The binder covers a surface of a Mycolicibacterium DUF7572 family protein where strands carrying acidic and hydrophobic side chains meet loops with exposed nonpolar residues and backbone groups. It is a minibinder of 93 residues, whose second helix lies across this surface with the first and third helices at the edges. All structures and outcomes described here are computed, and none rests on a binding measurement.

Target sequence: EFMAKATERTDVDLSGWAPGTRMFSTDDDQHFVVDADLEDYGHLRVVRRSTVILYCTETAGVTDLIPDFEFDPGTSHEEAVRLAGFTLGA

Starting binder: GLTPLERLKQELAEAAKRLLDDVIDYIERQGLADNEDAKEHLRLFARRVKYFLFFLNVNGDATARSVREKFEKLQRIYREHMGKLEEIAREAA

The two are predicted to dock like this:
Amino acid sequence: EFMAKATERTDVDLSGWAPGTRMFSTDDDQHFVVDADLEDYGHLRVVRRSTVILYCTETAGVTDLIPDFEFDPGTSHEEAVRLAGFTLGA
Amino acid sequence: GLTPLERLKQELAEAAKRLLDDVIDYIERQGLADNEDAKEHLRLFARRVKYFLFFLNVNGDATARSVREKFEKLQRIYREHMGKLEEIAREAA
Repeated sequence: EFMAKATERTDVDLSGWAPGTRMFSTDDDQHFVVDADLEDYGHLRVVRRSTVILYCTETAGVTDLIPDFEFDPGTSHEEAVRLAGFTLGA
Repeated sequence: GLTPLERLKQELAEAAKRLLDDVIDYIERQGLADNEDAKEHLRLFARRVKYFLFFLNVNGDATARSVREKFEKLQRIYREHMGKLEEIAREAA
């Protein structure tokens, strides 16, 4: 009935993630990062600026190798959170 | 020197990068460099390698067992992508 609220975490060390990665936690104790990274793969020169959401541990540890959501390039962190079905908290 | 766990992480990071190189090499050998479906499989697998490398760097409580198990999952994902690339190559022939 109610969409879970996601609130940004500024108290967790994200230094092991790509620059610009932001982390959120939800009312129901889920955690995820939003990563918008440039990918370049050698000779094929594949470049993609997708915004992705990846669920993580409460300390920003990786739990899965597959992003839970992928969004069009240029999607902001806040927009990605809303598109994933969360409301943004204060 | 490196601890045994640090050495394992280094070895598996290199192995993960070799899996990505294998996908790239296969795509090039099969003449699929301009094939959009093949390029999408490459993008997806490269991202999975990226998150494996993040796992090695950010999960401070990782054990040798958990590191090996995560790499085995990456290998399964690799085989799935290669299987699709082989199908694409057969259809292009």

Each step makes one or more replacements in the parent, the best-ranked binder up to that point.

## Step 1: Basic side chains

What do R48V, K50R and K70N do to the starting binder? The variant ranks better and becomes the parent. Val48 keeps the contact with the target's Leu65 but leaves Ile66. Arg50 adds the target's Glu39 to its salt bridges with Asp35 and Asp37, while Asn70 gives up a hydrogen bond to the target's Thr63 backbone. Valine may suit a nonpolar neighbour better than arginine does, but this step alone cannot assign the gain.

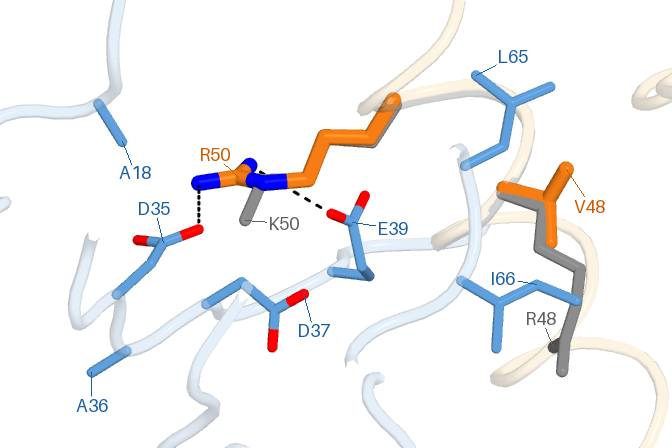
K50R and R48V near target Asp35, Asp37, Glu39 and Leu65, with old side chains gray, new ones orange and target residues blue. Here and below, any dashes link polar atoms that lie close in one sampled model; a bond that most other predictions lack is treated as absent in the text.

## Step 2: Along the second helix

How do V48L, Y51V and V58L fare together? They rank far worse, and the parent stays. In the parent, Tyr51 lies among the target's Trp17, Leu54, Leu65 and Pro67 and hydrogen-bonds to Asp35. Valine is probably too short to fill that space, although the variant cannot be placed reliably enough to show its contacts.

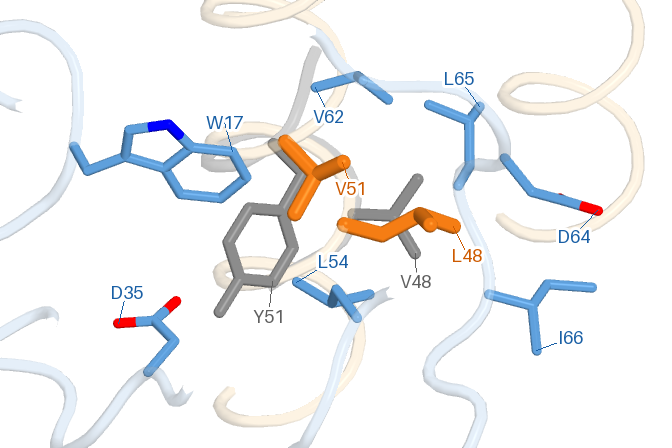
Y51V and V48L with target Trp17, Asp35, Leu54 and Leu65.

## Step 3: Serine at 48

What happens with V48S alone? It is predicted to be neutral, so valine is kept. Serine trades packing against the target's Leu65 for a hydrogen bond to its backbone, and the binder's Leu74 and Ile77 now reach that leucine, perhaps making up the difference.

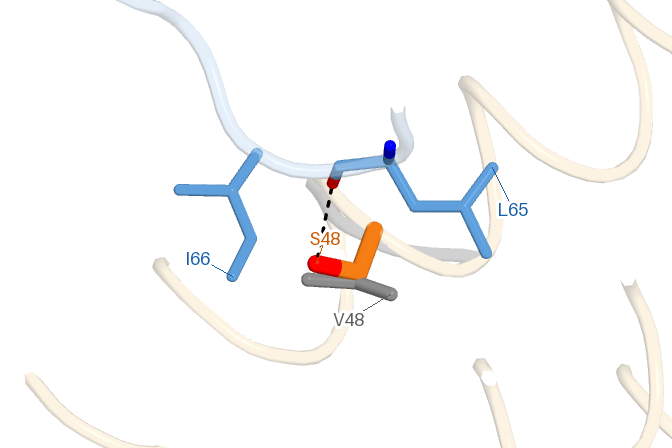
V48S beside target Leu65 and Ile66.

## Step 4: Positions 44, 54 and 73

Where do L44K, F54Y and K73M leave the design? It comes out behind in the prediction and is set aside. Met73 still touches the target's Leu65 but cannot keep the salt bridge to Asp64. Tyr54 retains the target's Trp17 and loses Ala18, while binder position 44 has no lasting contact either way. Either loss could contribute.

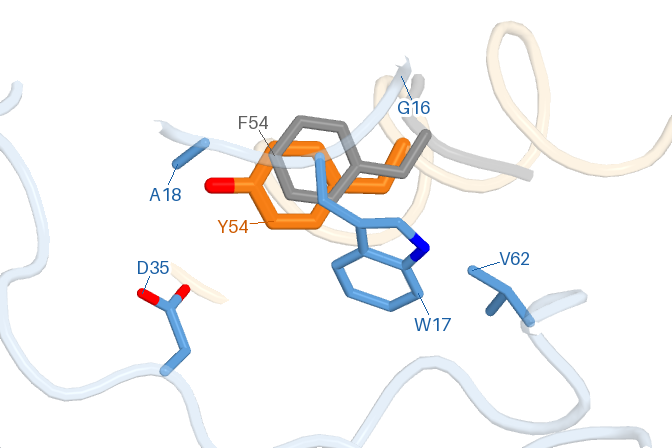
F54Y near target Trp17 and Ala18.

## Step 5: The loop and third helix

What follows from N59L with L74T? The modelled interaction gets much weaker, and neither is kept. The parent's Asn59 rests against the target's Gly61 and Val62 and hydrogen-bonds to the Val62 backbone, which a leucine side chain cannot do. Binder Leu74 only grazes the target's Leu65. The variant has no dependable docked structure, so the lost bond is only a possible cause.

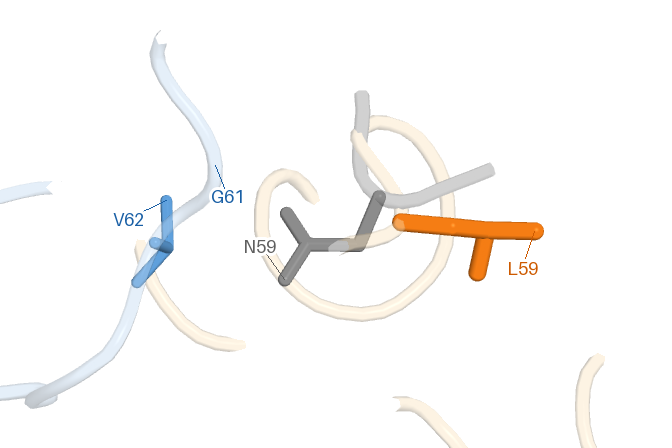
N59L beside target Gly61 and Val62.

## Step 6: Isoleucine at 54

How does F54I compare with the parent? It is predicted to be beneficial and is carried forward. Phenylalanine touches the target's Trp17 and Ala18, whereas isoleucine touches Trp17 and Val62. A compact, branched side chain seems to fit this hydrophobic spot better, even though binder Arg47 loses a salt bridge to the target's Asp37.

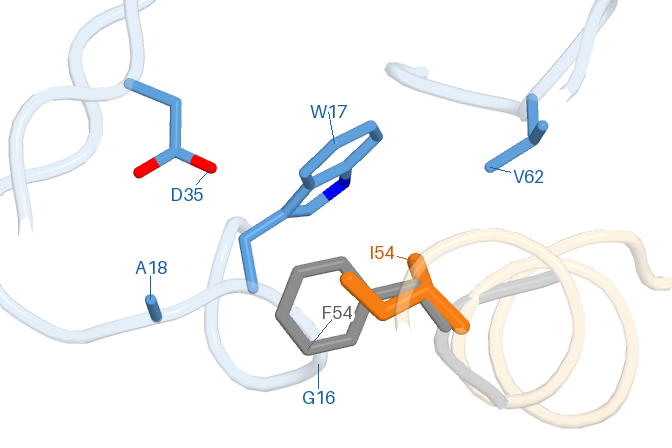
F54I among target Trp17, Ala18 and Val62.

## Step 7: Positions 28 and 48

What is the effect of E28T and V48Y? The variant is expected to be a much weaker binder, and the parent stands. Thr28 keeps the hydrogen bond to the target's His43 but no longer packs against it, and Tyr48 reaches the target's Ile66 as well as Leu65. Salt bridges also appear elsewhere, so the contacts do not explain so large a drop.

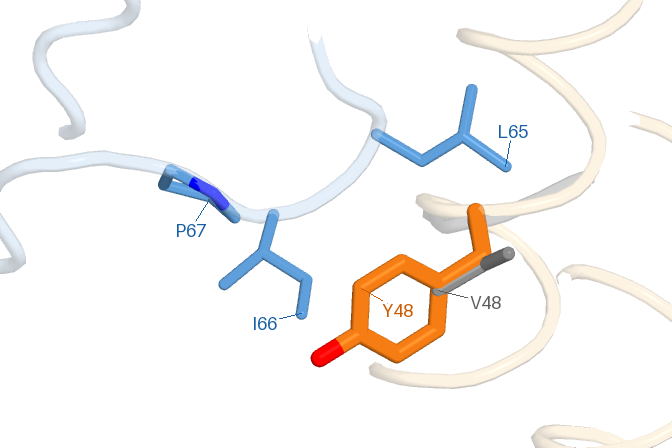
V48Y with target Leu65, Ile66 and Pro67.

## Step 8: Positions 33 and 48

Do A33W and V48L shift the ranking? The pair ranks far worse and is dropped. Leu48 meets the target's Leu65 as valine does, while Trp33 loses alanine's faint contact with the target's Leu44. Binder Leu42 also leaves Leu44, and binder Glu28 loses its hydrogen bond to the target's His43. Added bulk may unsettle this edge, despite new contacts elsewhere.

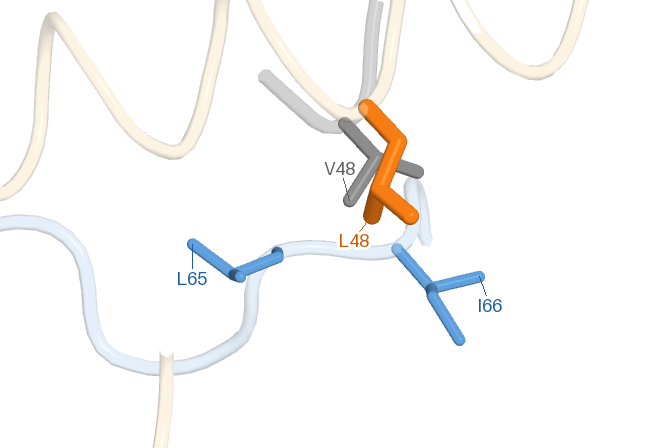
V48L beside target Leu65 and Ile66.

## Step 9: Around the target's Leu44

What comes of I24V and L42H? The modelled interaction is about unchanged, so the parent is retained. Both original side chains lie against the target's Leu44, but Val24 falls out of contact and His42 only brushes it. Close packing here appears dispensable.

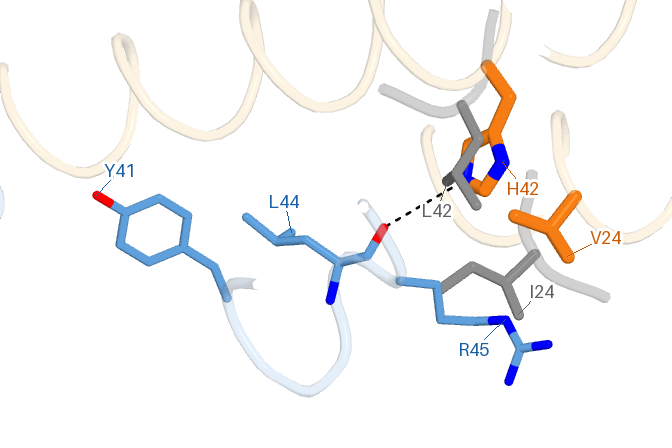
L42H and I24V near target Tyr41 and Leu44.

## Step 10: Leucine and methionines

How does the binder respond to A33L, Y51M and N70M? It ranks about level, and the parent remains. Met51 keeps the target's Trp17, Leu54 and Leu65, exchanges Pro67 for Val62 and lacks the hydrogen bond to Asp35. Leu33 and Met70 settle against the target's Leu44 and Leu65, respectively. A long nonpolar side chain may stand in for tyrosine, or the added packing may mask a cost.

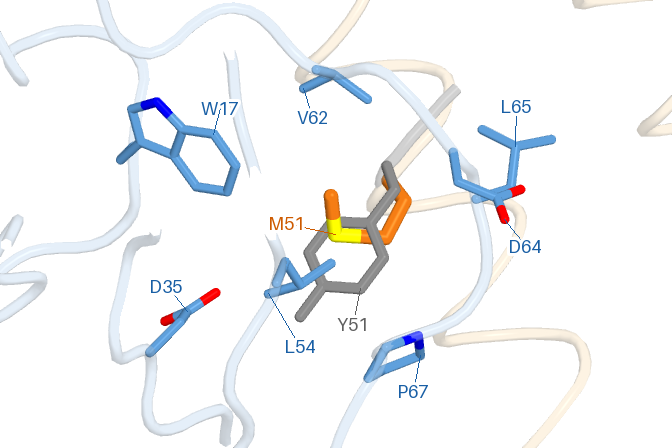
Y51M among target Trp17, Leu54, Val62 and Leu65.

## Step 11: Valines

What if F52V, F55V and N59V are combined? The design comes out far behind in the prediction and is not kept. In the parent, Phe52 covers the target's Leu65, Phe55 covers its Val62, and Asn59 bonds to the Val62 backbone. Valines would offer less reach and no side-chain hydrogen bond, but the new binding arrangement is too uncertain to read.

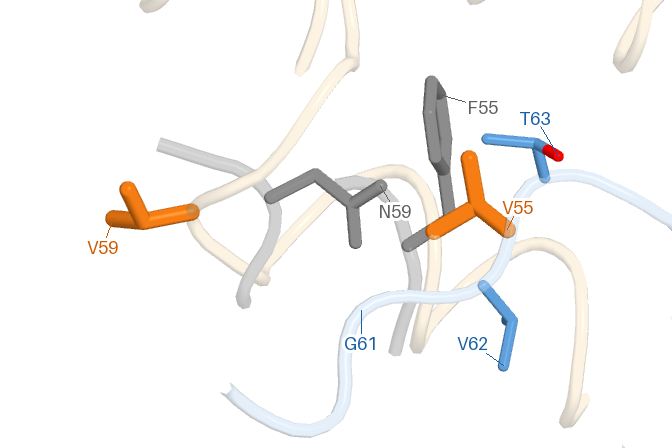
N59V and F55V near target Gly61, Val62 and Thr63.

## Step 12: Positions 44, 48 and 55

How do L44K, V48I and F55W perform? Together they are predicted to be strongly deleterious, leaving the parent in place. The parent's Val48 and Phe55 sit against the target's Leu65 and Val62, while its Leu44 makes no stable contact. Larger side chains might crowd that target loop, though no trustworthy model of the complex emerges.

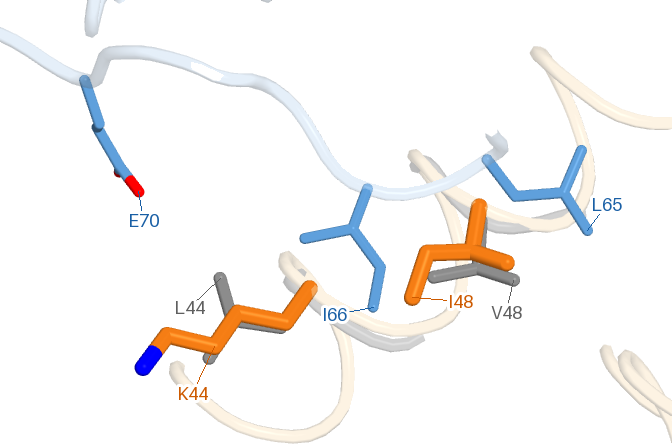
V48I and L44K with target Leu65, Ile66 and Glu70.

## Step 13: Lysines at 50 and 70

What do R50K and N70K, both returns to starting residues, bring? The variant is expected to be a stronger binder and becomes the parent. Lys70 regains the hydrogen bond to the target's Thr63 backbone and lies along Leu65. Lys50 keeps the salt bridge to the target's Asp35 but releases Glu39, which now pairs with binder Arg43 and Arg47. Either replacement could be responsible, and the result suggests that R48V drives the gain in step 1.

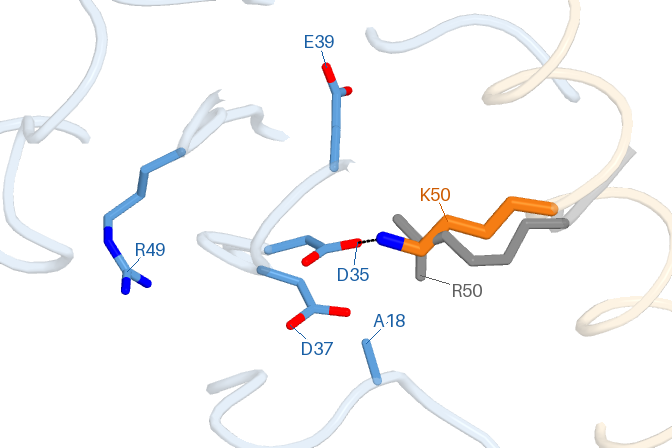
R50K near target Asp35, Asp37 and Glu39.

## Step 14: Positions 33, 47 and 48

Where does a variant with A33Y, R47N and V48A land? It ranks far worse and is discarded. Arg47 forms salt bridges with the target's Glu39 and Glu70, bonds to Ser50 and touches Pro67; the shorter, neutral asparagine does none of this. Ala48 scarcely reaches the target's Leu65, while Tyr33 gains packing on its Leu44. Losing the arginine's network is a plausible cause, though it is not isolated.

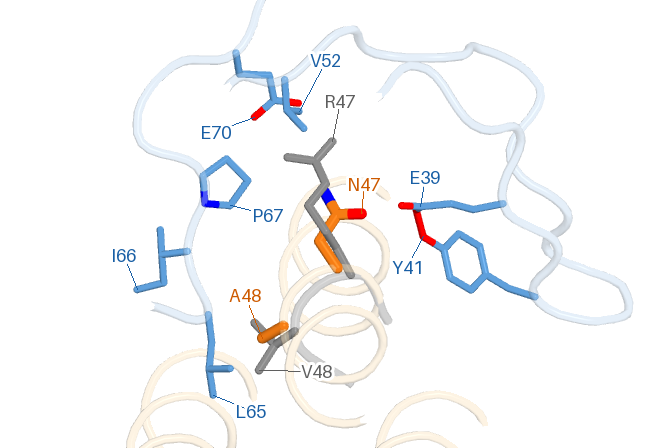
R47N and V48A with target Glu39, Leu65, Pro67 and Glu70.

## Step 15: Early in the second helix

What changes with K39E and L42Q? The modelled interaction gets weaker, so the parent continues. Binder position 39 loses its contact with the target's Val46, and Gln42 only skims its Leu44. Since similar loosening at position 42 is tolerated in step 9, the charge reversal near a largely acidic surface may matter more.

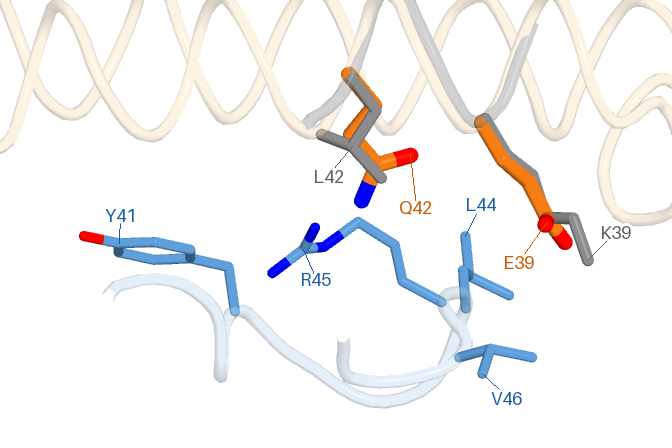
L42Q and K39E beside target Leu44 and Val46.

## Step 16: Lysines at 47 and 54

What do R47K and I54K bring? They are predicted to be highly deleterious and are not adopted. Lys47 keeps the hydrogen bond to the target's Ser50 but loses Glu39, Glu70 and Pro67. Lys54 still touches the target's Trp17 and Val62 and adds a bond to the Gly16 backbone. Position 47 may need arginine's reach and broad charged group, and a charge in the nonpolar spot at 54 may also be costly.

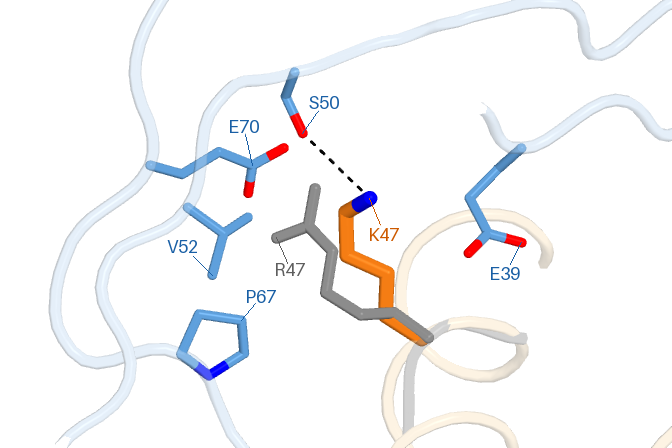
R47K near target Glu39, Ser50 and Glu70.

## Step 17: Serines

How does V48S fare alongside N59S? The pair comes out far behind in the prediction, and the parent is kept. Ser48 again bonds to the target's Leu65 backbone, while Ser59 hardly reaches its Gly61 and Val62 and loses the backbone hydrogen bond. Binder Arg43 and Arg47 also lose their salt bridges to the target's Glu39. Because V48S is neutral in an earlier parent, N59S is the likelier cause.

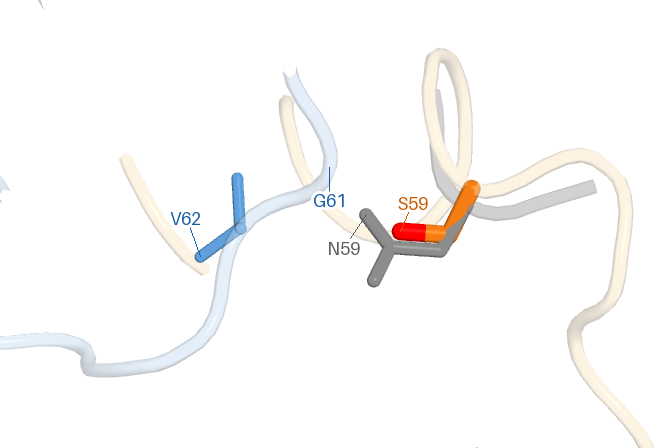
N59S beside target Gly61 and Val62.

## The overall best design

The variant from step 13 is the best of the series. It ranks far better than the starting binder, from which it differs only by R48V and F54I.

Final binder: GLTPLERLKQELAEAAKRLLDDVIDYIERQGLADNEDAKEHLRLFARVVKYFLIFLNVNGDATARSVREKFEKLQRIYREHMGKLEEIAREAA

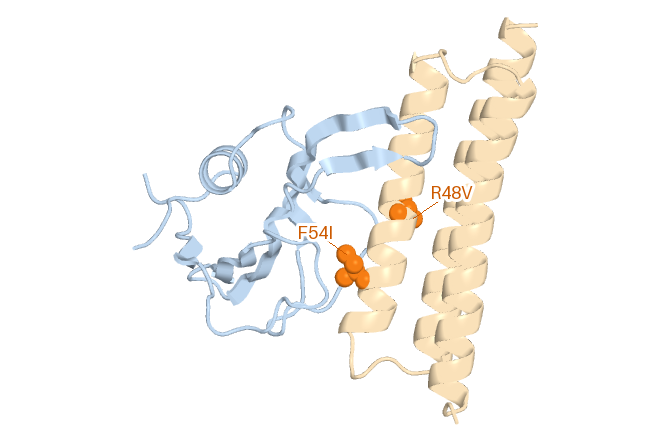
The whole final complex, with the target pale blue, the binder pale orange and the side chains that differ from the start as orange spheres.

## What this target wants

The predictions favor a hydrophobic face over the target's Trp17, Val62 and Leu65. On the binder, that means isoleucine at 54, a small residue such as valine or serine at 48, and tyrosine or possibly methionine at 51. Phe52 and Phe55 look worth keeping, although they are only changed in combinations.

Around this face, the predictions favor binder Arg47 reaching the target's Glu39 and Glu70, and lysines at 50 and 73 pairing with its Asp35 and Asp64. Binder Asn59 and Lys70 supply hydrogen bonds to the target's backbone at Val62 and Thr63. Packing around the target's Leu44 seems more forgiving.

The predictions disfavor combinations that replace binder Arg47 or Asn59, shorten the aromatic residues to valine, enlarge Val48, or put a positive charge at 54 or a negative one at 39. Each of these warnings rests on replacements made together, so the cost of any one alone remains uncertain.